# Reading a minibinder's interface with lysine-tRNA ligase

The starting design is an 83-residue minibinder that sets its helices 2 and 3 against a mostly helical surface of lysine-tRNA ligase from Pseudomonadota. The target sequence may represent a single domain of the enzyme.

Target: MLLNLVSAANASNKDVLWGFIKREAPDATPETDPLLDHLVGYALRYYADFVAPTKKFRAADAKERAALEDLATRLENWDGALDGETLQTMVFAVGTEHAFDPLRLWFTAIYEVCLGQSQGPRFGGFIALYGVKESAKLIRDSLARG

Starting design: GDSDEEIKELVRELKRYRTEFMREMERGMSREEFREGISQIIDMLIKLAIRIPKSGNSKELIEEVERMLEFTEEARKKYRREQ

Computed backbone of the complex, before any changes:
Amino acid sequence: MLLNLVSAANASNKDVLWGFIKREAPDATPETDPLLDHLVGYALRYYADFVAPTKKFRAADAKERAALEDLATRLENWDGALDGETLQTMVFAVGTEHAFDPLRLWFTAIYEVCLGQSQGPRFGGFIALYGVKESAKLIRDSLARG
Amino acid sequence: GDSDEEIKELVRELKRYRTEFMREMERGMSREEFREGISQIIDMLIKLAIRIPKSGNSKELIEEVERMLEFTEEARKKYRREQ
Repeated sequence: MLLNLVSAANASNKDVLWGFIKREAPDATPETDPLLDHLVGYALRYYADFVAPTKKFRAADAKERAALEDLATRLENWDGALDGETLQTMVFAVGTEHAFDPLRLWFTAIYEVCLGQSQGPRFGGFIALYGVKESAKLIRDSLARG
Repeated sequence: GDSDEEIKELVRELKRYRTEFMREMERGMSREEFREGISQIIDMLIKLAIRIPKSGNSKELIEEVERMLEFTEEARKKYRREQ
């Protein structure tokens, strides 16, 4: 579960992995938990060997860019509930308001542009776990990539 | 207590999963199957390591985690050579 989220988010350094670990073990540090730090190192090697080569990022087209910029803006200004269902409803609304039909094309754009993969987790649930601000930054960084 | 039972269950699940992963590797695994299997083992090891007590006698649990890490590393090397 944790490693799948990190892999979806294209996490490639110890700080991101340790961020997820601290959500379950807030007092853990690399200094106090060298076994965990060793495992983080293995996870990064796994990412480099088996996940990073499978990532296939593409640029957003004009419609996809507009929708992703809208989504990032809504996340940056988000003042609603932080649960995955509420966030998923907003993610759906962006897709319908930007005329994605069928709506699966919107989710394909999110996955291919932002996560570098053809499928992925329900993005509302992803945002709830990854973080609202962190997800907005991910989207902005993805759009800046090209 | 409650933590001890969770640890025992995680160790049991991990050993079961390792045995099944070894069997599937002998049959031949797709790149996706191998990726998912290793990811699951690493996730289980992280969950276990979070729960290992920092004080007290945890030597056997730490050694078990280290053996599983060696297993995953040897599996990764073998798989890469056979690609």

Binder Leu45, Ile46, Ala49 and Ile50 cover a hydrophobic patch formed by target Ile21, Leu35, Leu36 and Leu39. Further along, binder Phe34, Ile38 and Ile42 meet target Tyr46 and Phe50. Helix 3 runs alongside, forming salt bridges with target Arg45 and Asp49.

All structures and binding effects here are computed predictions, not experimental measurements. Each step edits the running best, initially the starting design, and is compared with it.

## Around target Tyr46

Step 1. What does I38H do in helix 2?

Result: Computed binding stays about level, and the edit is not kept. Isoleucine rests against target Tyr46. Histidine preserves that contact and hydrogen-bonds to target Tyr42, but binder Val65 loses touch with target Leu39, so gains and losses may cancel.

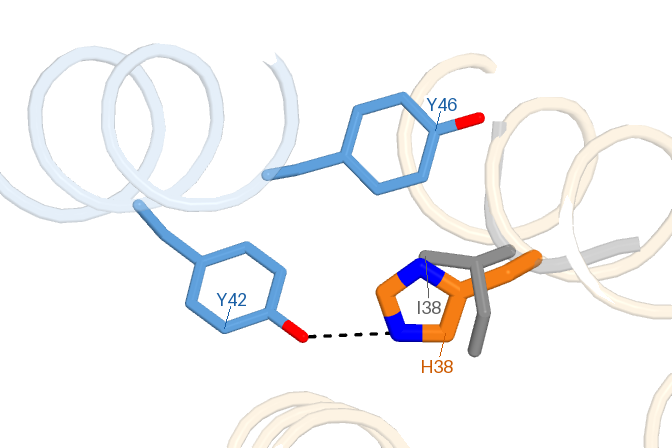
I38H beside target Tyr42 and Tyr46, with the old side chain in gray, the new one in orange and target residues in blue. Throughout, dashed lines are the polar contacts of just the one model drawn; only those that persist from model to model count as bonds in the text.

Step 2. How does R35F, a turn earlier, fare?

Result: There is little change in computed binding, and arginine stays. It contacts target Tyr46 and Phe50, with a backbone hydrogen bond to the former. Phenylalanine lies against target Phe50 and Val51 instead, apparently an even trade.

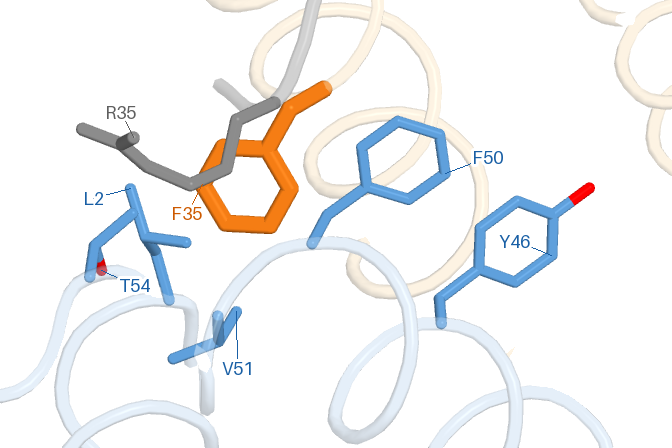
R35F with target Tyr46, Phe50 and Val51.

## The hydrophobic patch

Step 3. What follows from A49L in helix 2?

Result: Computed binding goes down sharply, and the edit is dropped. Alanine's methyl group sits against target Leu35 and Leu36, whereas the leucine design cannot be placed reliably. The space is probably too tight for a larger side chain.

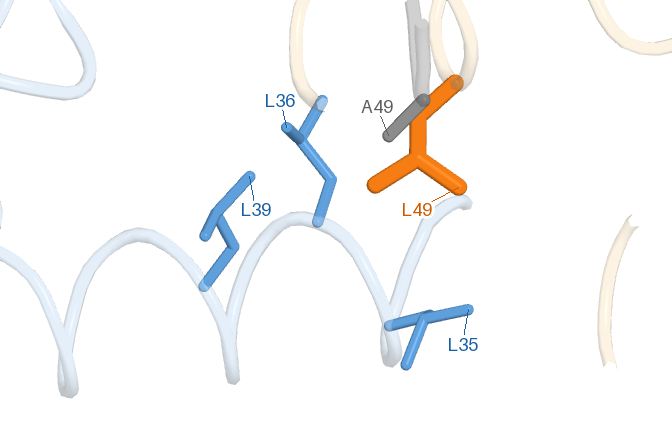
A49L near target Leu35, Leu36 and Leu39.

Step 4. What about L69N in helix 3?

Result: Computed binding goes far down, so leucine remains. It nestles among target His38, Leu39 and Tyr42, and with asparagine the model finds no dependable arrangement. A shorter, polar amide is likely a poor filler for this largely nonpolar space.

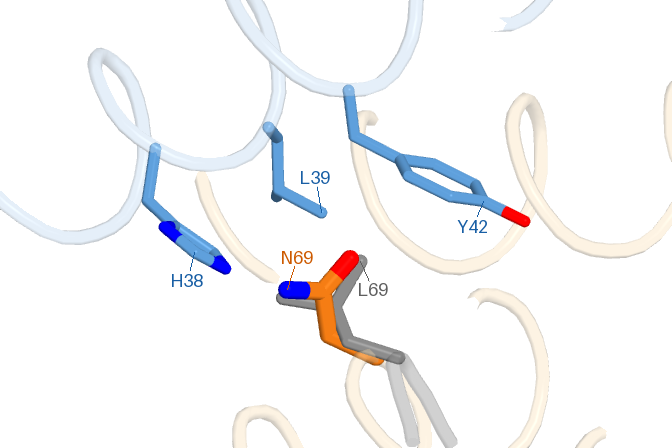
L69N with target His38, Leu39 and Tyr42.

Step 5. How does I50Y affect the design?

Result: Computed binding goes down, and the edit is discarded. Isoleucine fits against target Ile21, Ala25 and Leu36. The tyrosine design's position is uncertain, perhaps because the ring is too bulky here.

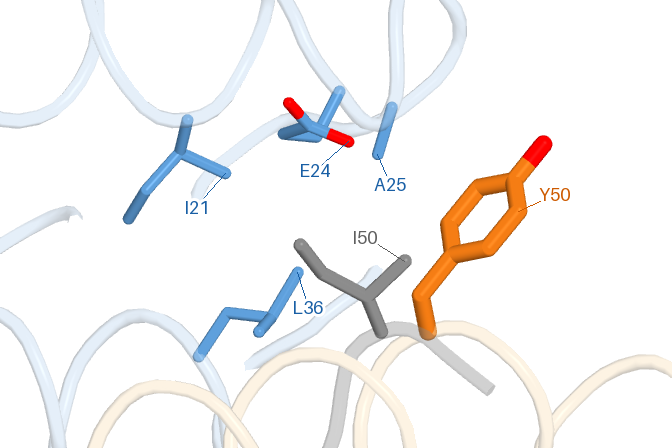
I50Y near target Ile21, Glu24, Ala25 and Leu36.

## The ends of the interface

Step 6. What does R80K do near the end of helix 3?

Result: Computed binding holds about steady, and the running best is unchanged. Arginine and lysine each form a salt bridge with target Asp49, suggesting that either positive group serves.

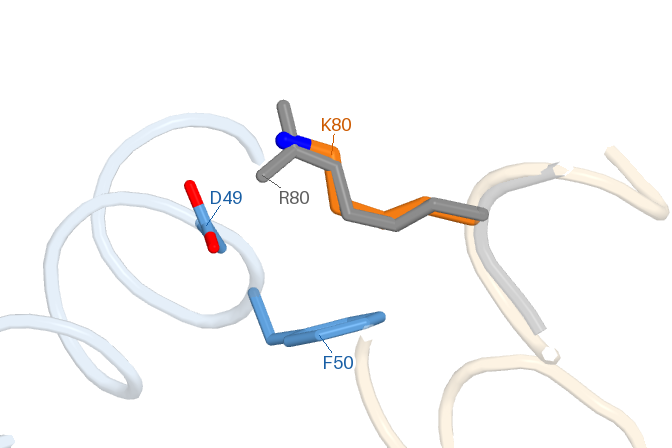
R80K beside target Asp49 and Phe50.

Step 7. What happens with P53K at the end of helix 2?

Result: Computed binding goes up, making this the running best. Proline has no lasting contact with the target. Lysine reaches along target Ala25 and Ala28 and forms salt bridges with Asp27 and Asp33 in the target's loop. Binder Lys54 gives up target Asp33 and hydrogen-bonds to the backbone of target Glu24. A long, positive side chain seems well matched to this acidic loop.

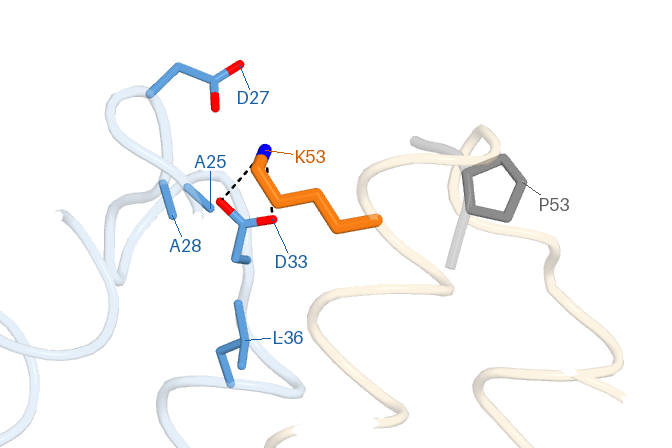
P53K with target Ala25, Asp27, Ala28 and Asp33, the old binder laid onto the new pose.

Step 8. How does L45F+N57D+I62A compare?

Result: Computed binding goes down steeply, and none of the edits is kept. In helix 2, phenylalanine touches target Leu39 as leucine does. Binder loop position 57 makes no stable contact before or after. In helix 3, alanine only grazes target Leu35, which isoleucine covers. That lost packing may matter, but the edits cannot be judged separately.

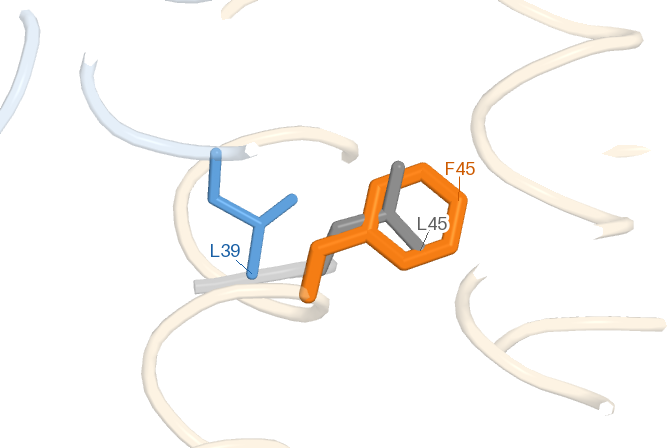
L45F beside target Leu39.

Step 9. What does R80K do with binder Lys53 in place?

Result: Computed binding is essentially unmoved, so arginine stays. Lysine keeps the salt bridge to target Asp49 and lies against that residue, again appearing interchangeable with arginine.

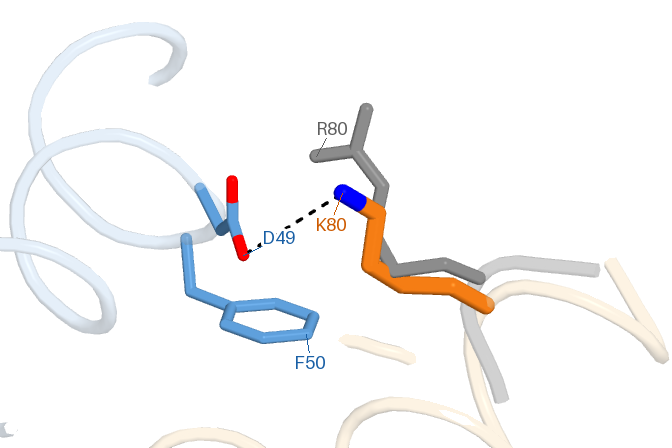
R80K with target Asp49 and Phe50.

## The target's aromatic face

Step 10. What comes of S39L+V65E+E73A?

Result: Computed binding goes down heavily, and the set is dropped. Beforehand, binder Ser39 touches target Tyr46, binder Val65 touches target Leu35, and binder Glu73 hydrogen-bonds to target Tyr42. Afterwards, no trustworthy pose emerges. Crowding at binder position 39 or a charge against the hydrophobic patch could contribute, but no edit is isolated.

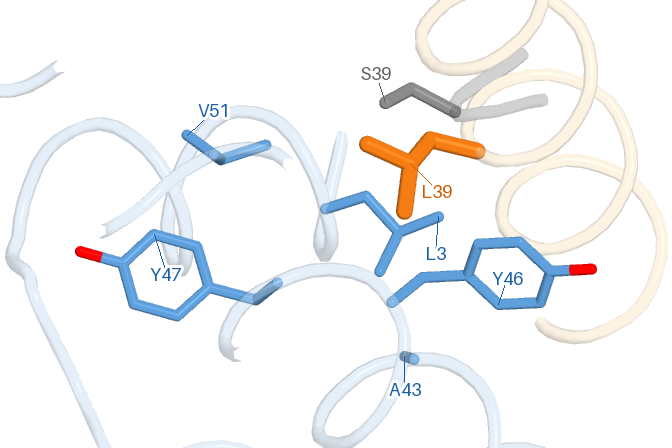
S39L near target Leu3, Ala43 and Tyr46.

Step 11. And S39T on its own?

Result: Computed binding is about the same, and serine is retained. Threonine exchanges serine's contact with target Tyr46 for one with target Leu3. The site seems to tolerate an extra methyl group.

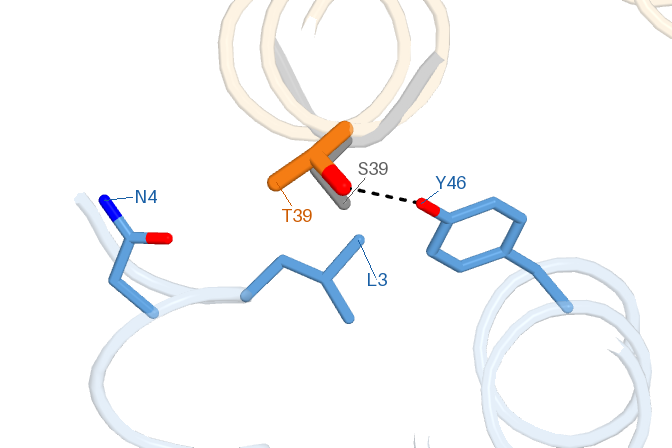
S39T with target Leu3, Asn4 and Tyr46.

Step 12. What does I38H do in the current running best?

Result: Computed binding goes up, and the edit is carried forward. Histidine keeps isoleucine's contact with target Tyr46 and adds a hydrogen bond to target Tyr42, which binder Arg76 now also bonds to. A polar ring plausibly suits these tyrosines. The same histidine bond forms in step 1 without benefit, so the gain seems to depend on context: this time no contact is lost elsewhere.

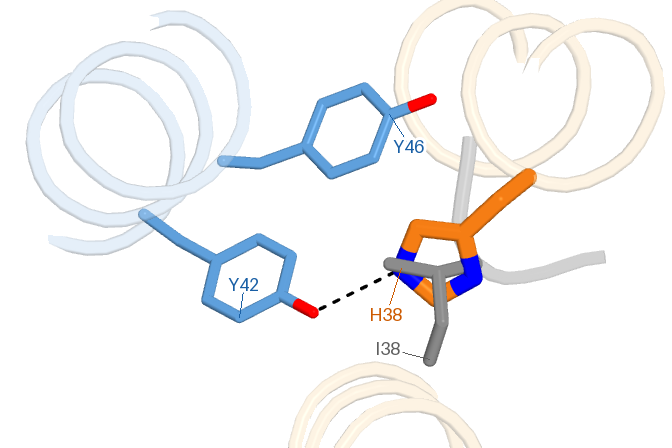
I38H beside target Tyr42 and Tyr46.

Step 13. How does D43A in helix 2 fare?

Result: Computed binding hardly shifts, and the edit is not adopted. Aspartate only brushes target Leu3, while alanine settles against target Leu2 and Leu3. The salt bridge from binder Glu73 to target Arg45 disappears, possibly offsetting the added packing.

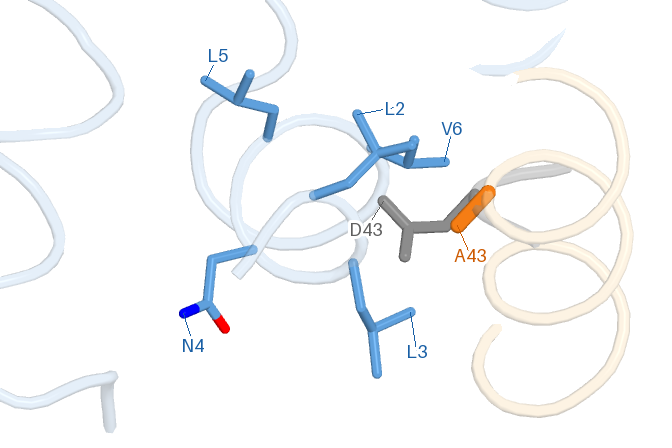
D43A near target Leu2, Leu3 and Val6.

Step 14. What is the effect of I42M?

Result: Computed binding goes down, so isoleucine stays. It lies against target Tyr42 and Tyr46, whereas methionine leaves Tyr46 for target Leu3. Hydrogen bonds from binder Ser39 and Arg76 to these tyrosines also vanish. The branched side chain may brace this region better than a flexible one.

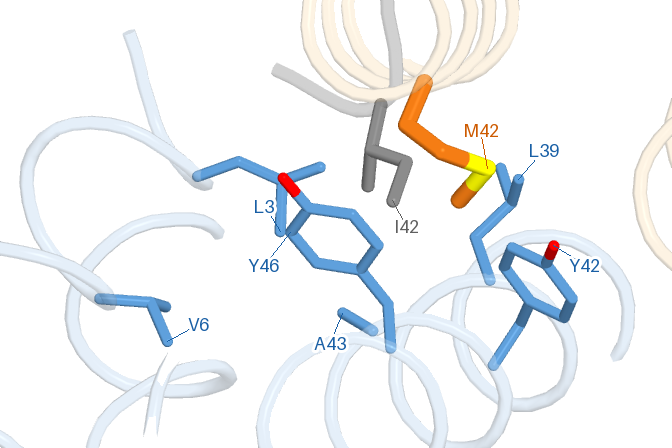
I42M with target Leu3, Tyr42 and Tyr46.

Step 15. What does F34N do?

Result: Computed binding goes down, and the edit is set aside. The binder's phenylalanine rests on target Phe50, which asparagine scarcely reaches, and the same tyrosine hydrogen bonds are lost. A small amide probably cannot replace the ring's nonpolar surface.

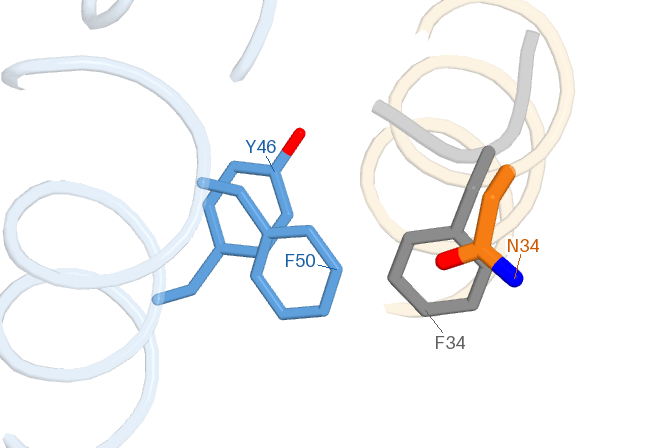
F34N near target Tyr46 and Phe50.

## Along binder helix 3

Step 16. How does N57Y+V65I+R76I turn out?

Result: Computed binding goes down by a wide margin, and the running best stands. Binder Tyr57 hydrogen-bonds to target Asp33, which asparagine hardly touches, and binder Ile65 meets target Leu35 as valine does. Binder Ile76 retains target Phe50 but loses arginine's links to target Tyr42 and Asp49. Binder Ala49 also slips from target Leu35, and binder Lys53 lies less closely against target Asp27. No single edit can be blamed.

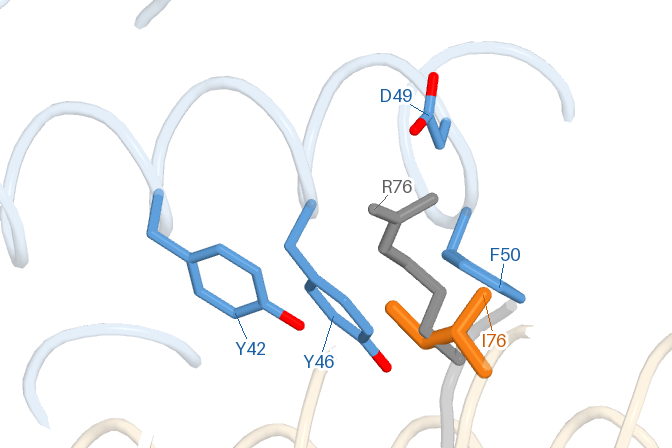
R76I with target Tyr42, Asp49 and Phe50.

Step 17. What happens with E66H?

Result: Computed binding goes down, so glutamate remains. It touches target Leu35 and hydrogen-bonds to target His38, while histidine keeps only the Leu35 contact. Binder Ser39 and Arg76 also lose their bonds to the target tyrosines, so the cost may be spread across the interface.

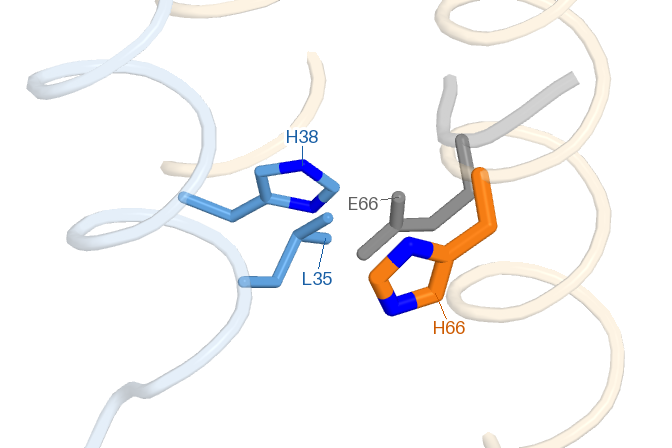
E66H beside target Leu35 and His38.

Step 18. What does E73K+R76A+R80K do?

Result: Computed binding goes up, and all three edits join the running best. Binder Lys73 still lies against target Tyr42, but replaces a salt bridge to target Arg45 with a nearby like charge. Binder Ala76 keeps only arginine's contact with target Phe50, and binder Lys80 moves from target Asp49 to Phe50. With salt bridges lost, the contacts do not readily explain the gain. R80K alone has little effect in earlier designs, and the credit here belongs to the set.

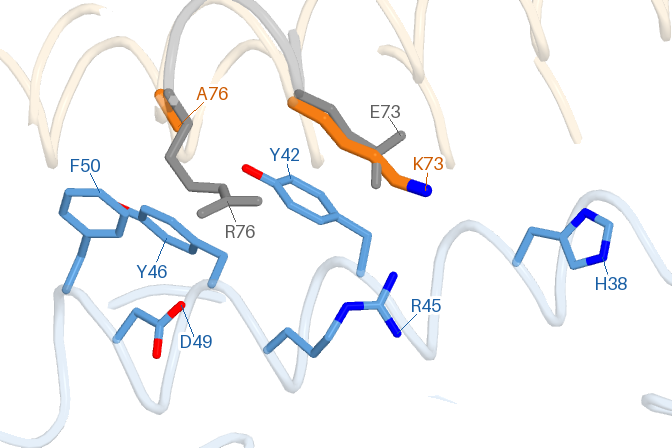
R76A and E73K with target Tyr42, Arg45, Asp49 and Phe50.

Step 19. How does E66F compare?

Result: Computed binding stays roughly even, and the edit is not kept. Phenylalanine gives up glutamate's hydrogen bond but lies against both target Leu35 and His38. Its ring may supply packing that histidine does not in step 17, although the surrounding design also differs.

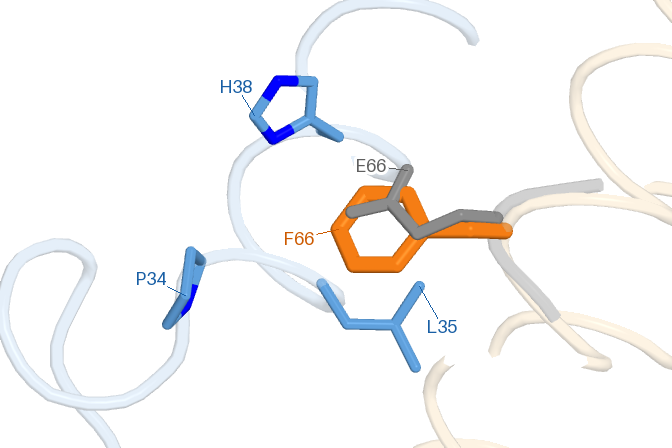
E66F near target Pro34, Leu35 and His38.

## The whole interface

The overall best comes from step 18 and carries I38H+P53K+E73K+R76A+R80K. Its computed binding is far above that of the starting design, and its interface is modelled with confidence.

Final design: GDSDEEIKELVRELKRYRTEFMREMERGMSREEFREGHSQIIDMLIKLAIRIKKSGNSKELIEEVERMLEFTKEAAKKYKREQ

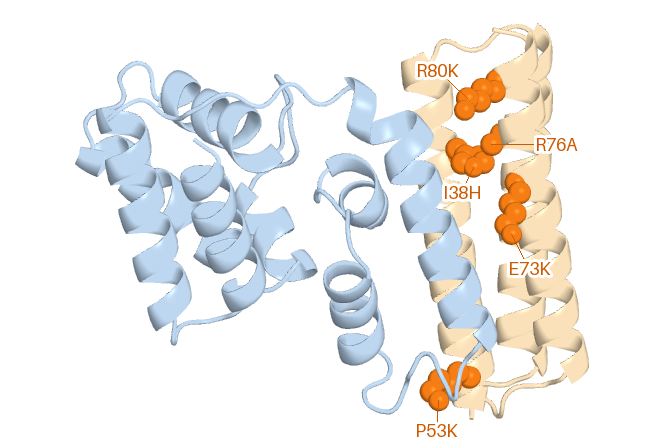
The final complex, with the target in pale blue, the binder in pale orange and side chains that differ from the start as orange spheres.

At the target's hydrophobic patch, the predictions favor closely fitted nonpolar residues: a small alanine at binder position 49, isoleucine at 50 and leucine at 69. Binder Leu45, Ile46, Ile62 and Val65 complete this surface, though none is tested alone.

On the target's aromatic face, they favor binder Phe34 against Phe50, binder Ile42 against the tyrosines and, in the right context, binder His38 hydrogen-bonding to Tyr42. At the target's acidic loop, they favor a long, positive side chain such as binder Lys53.

Binder positions 35, 39, 43 and 80 tolerate the single edits tried, and position 66 accepts glutamate or phenylalanine. Binder Lys73, Ala76 and Lys80 are favored as a group, so salt bridges to target Arg45 and Asp49 appear dispensable. The predictions argue against extra bulk at binder positions 49 and 50, small polar side chains at 34 and 69, methionine at 42 and histidine at 66.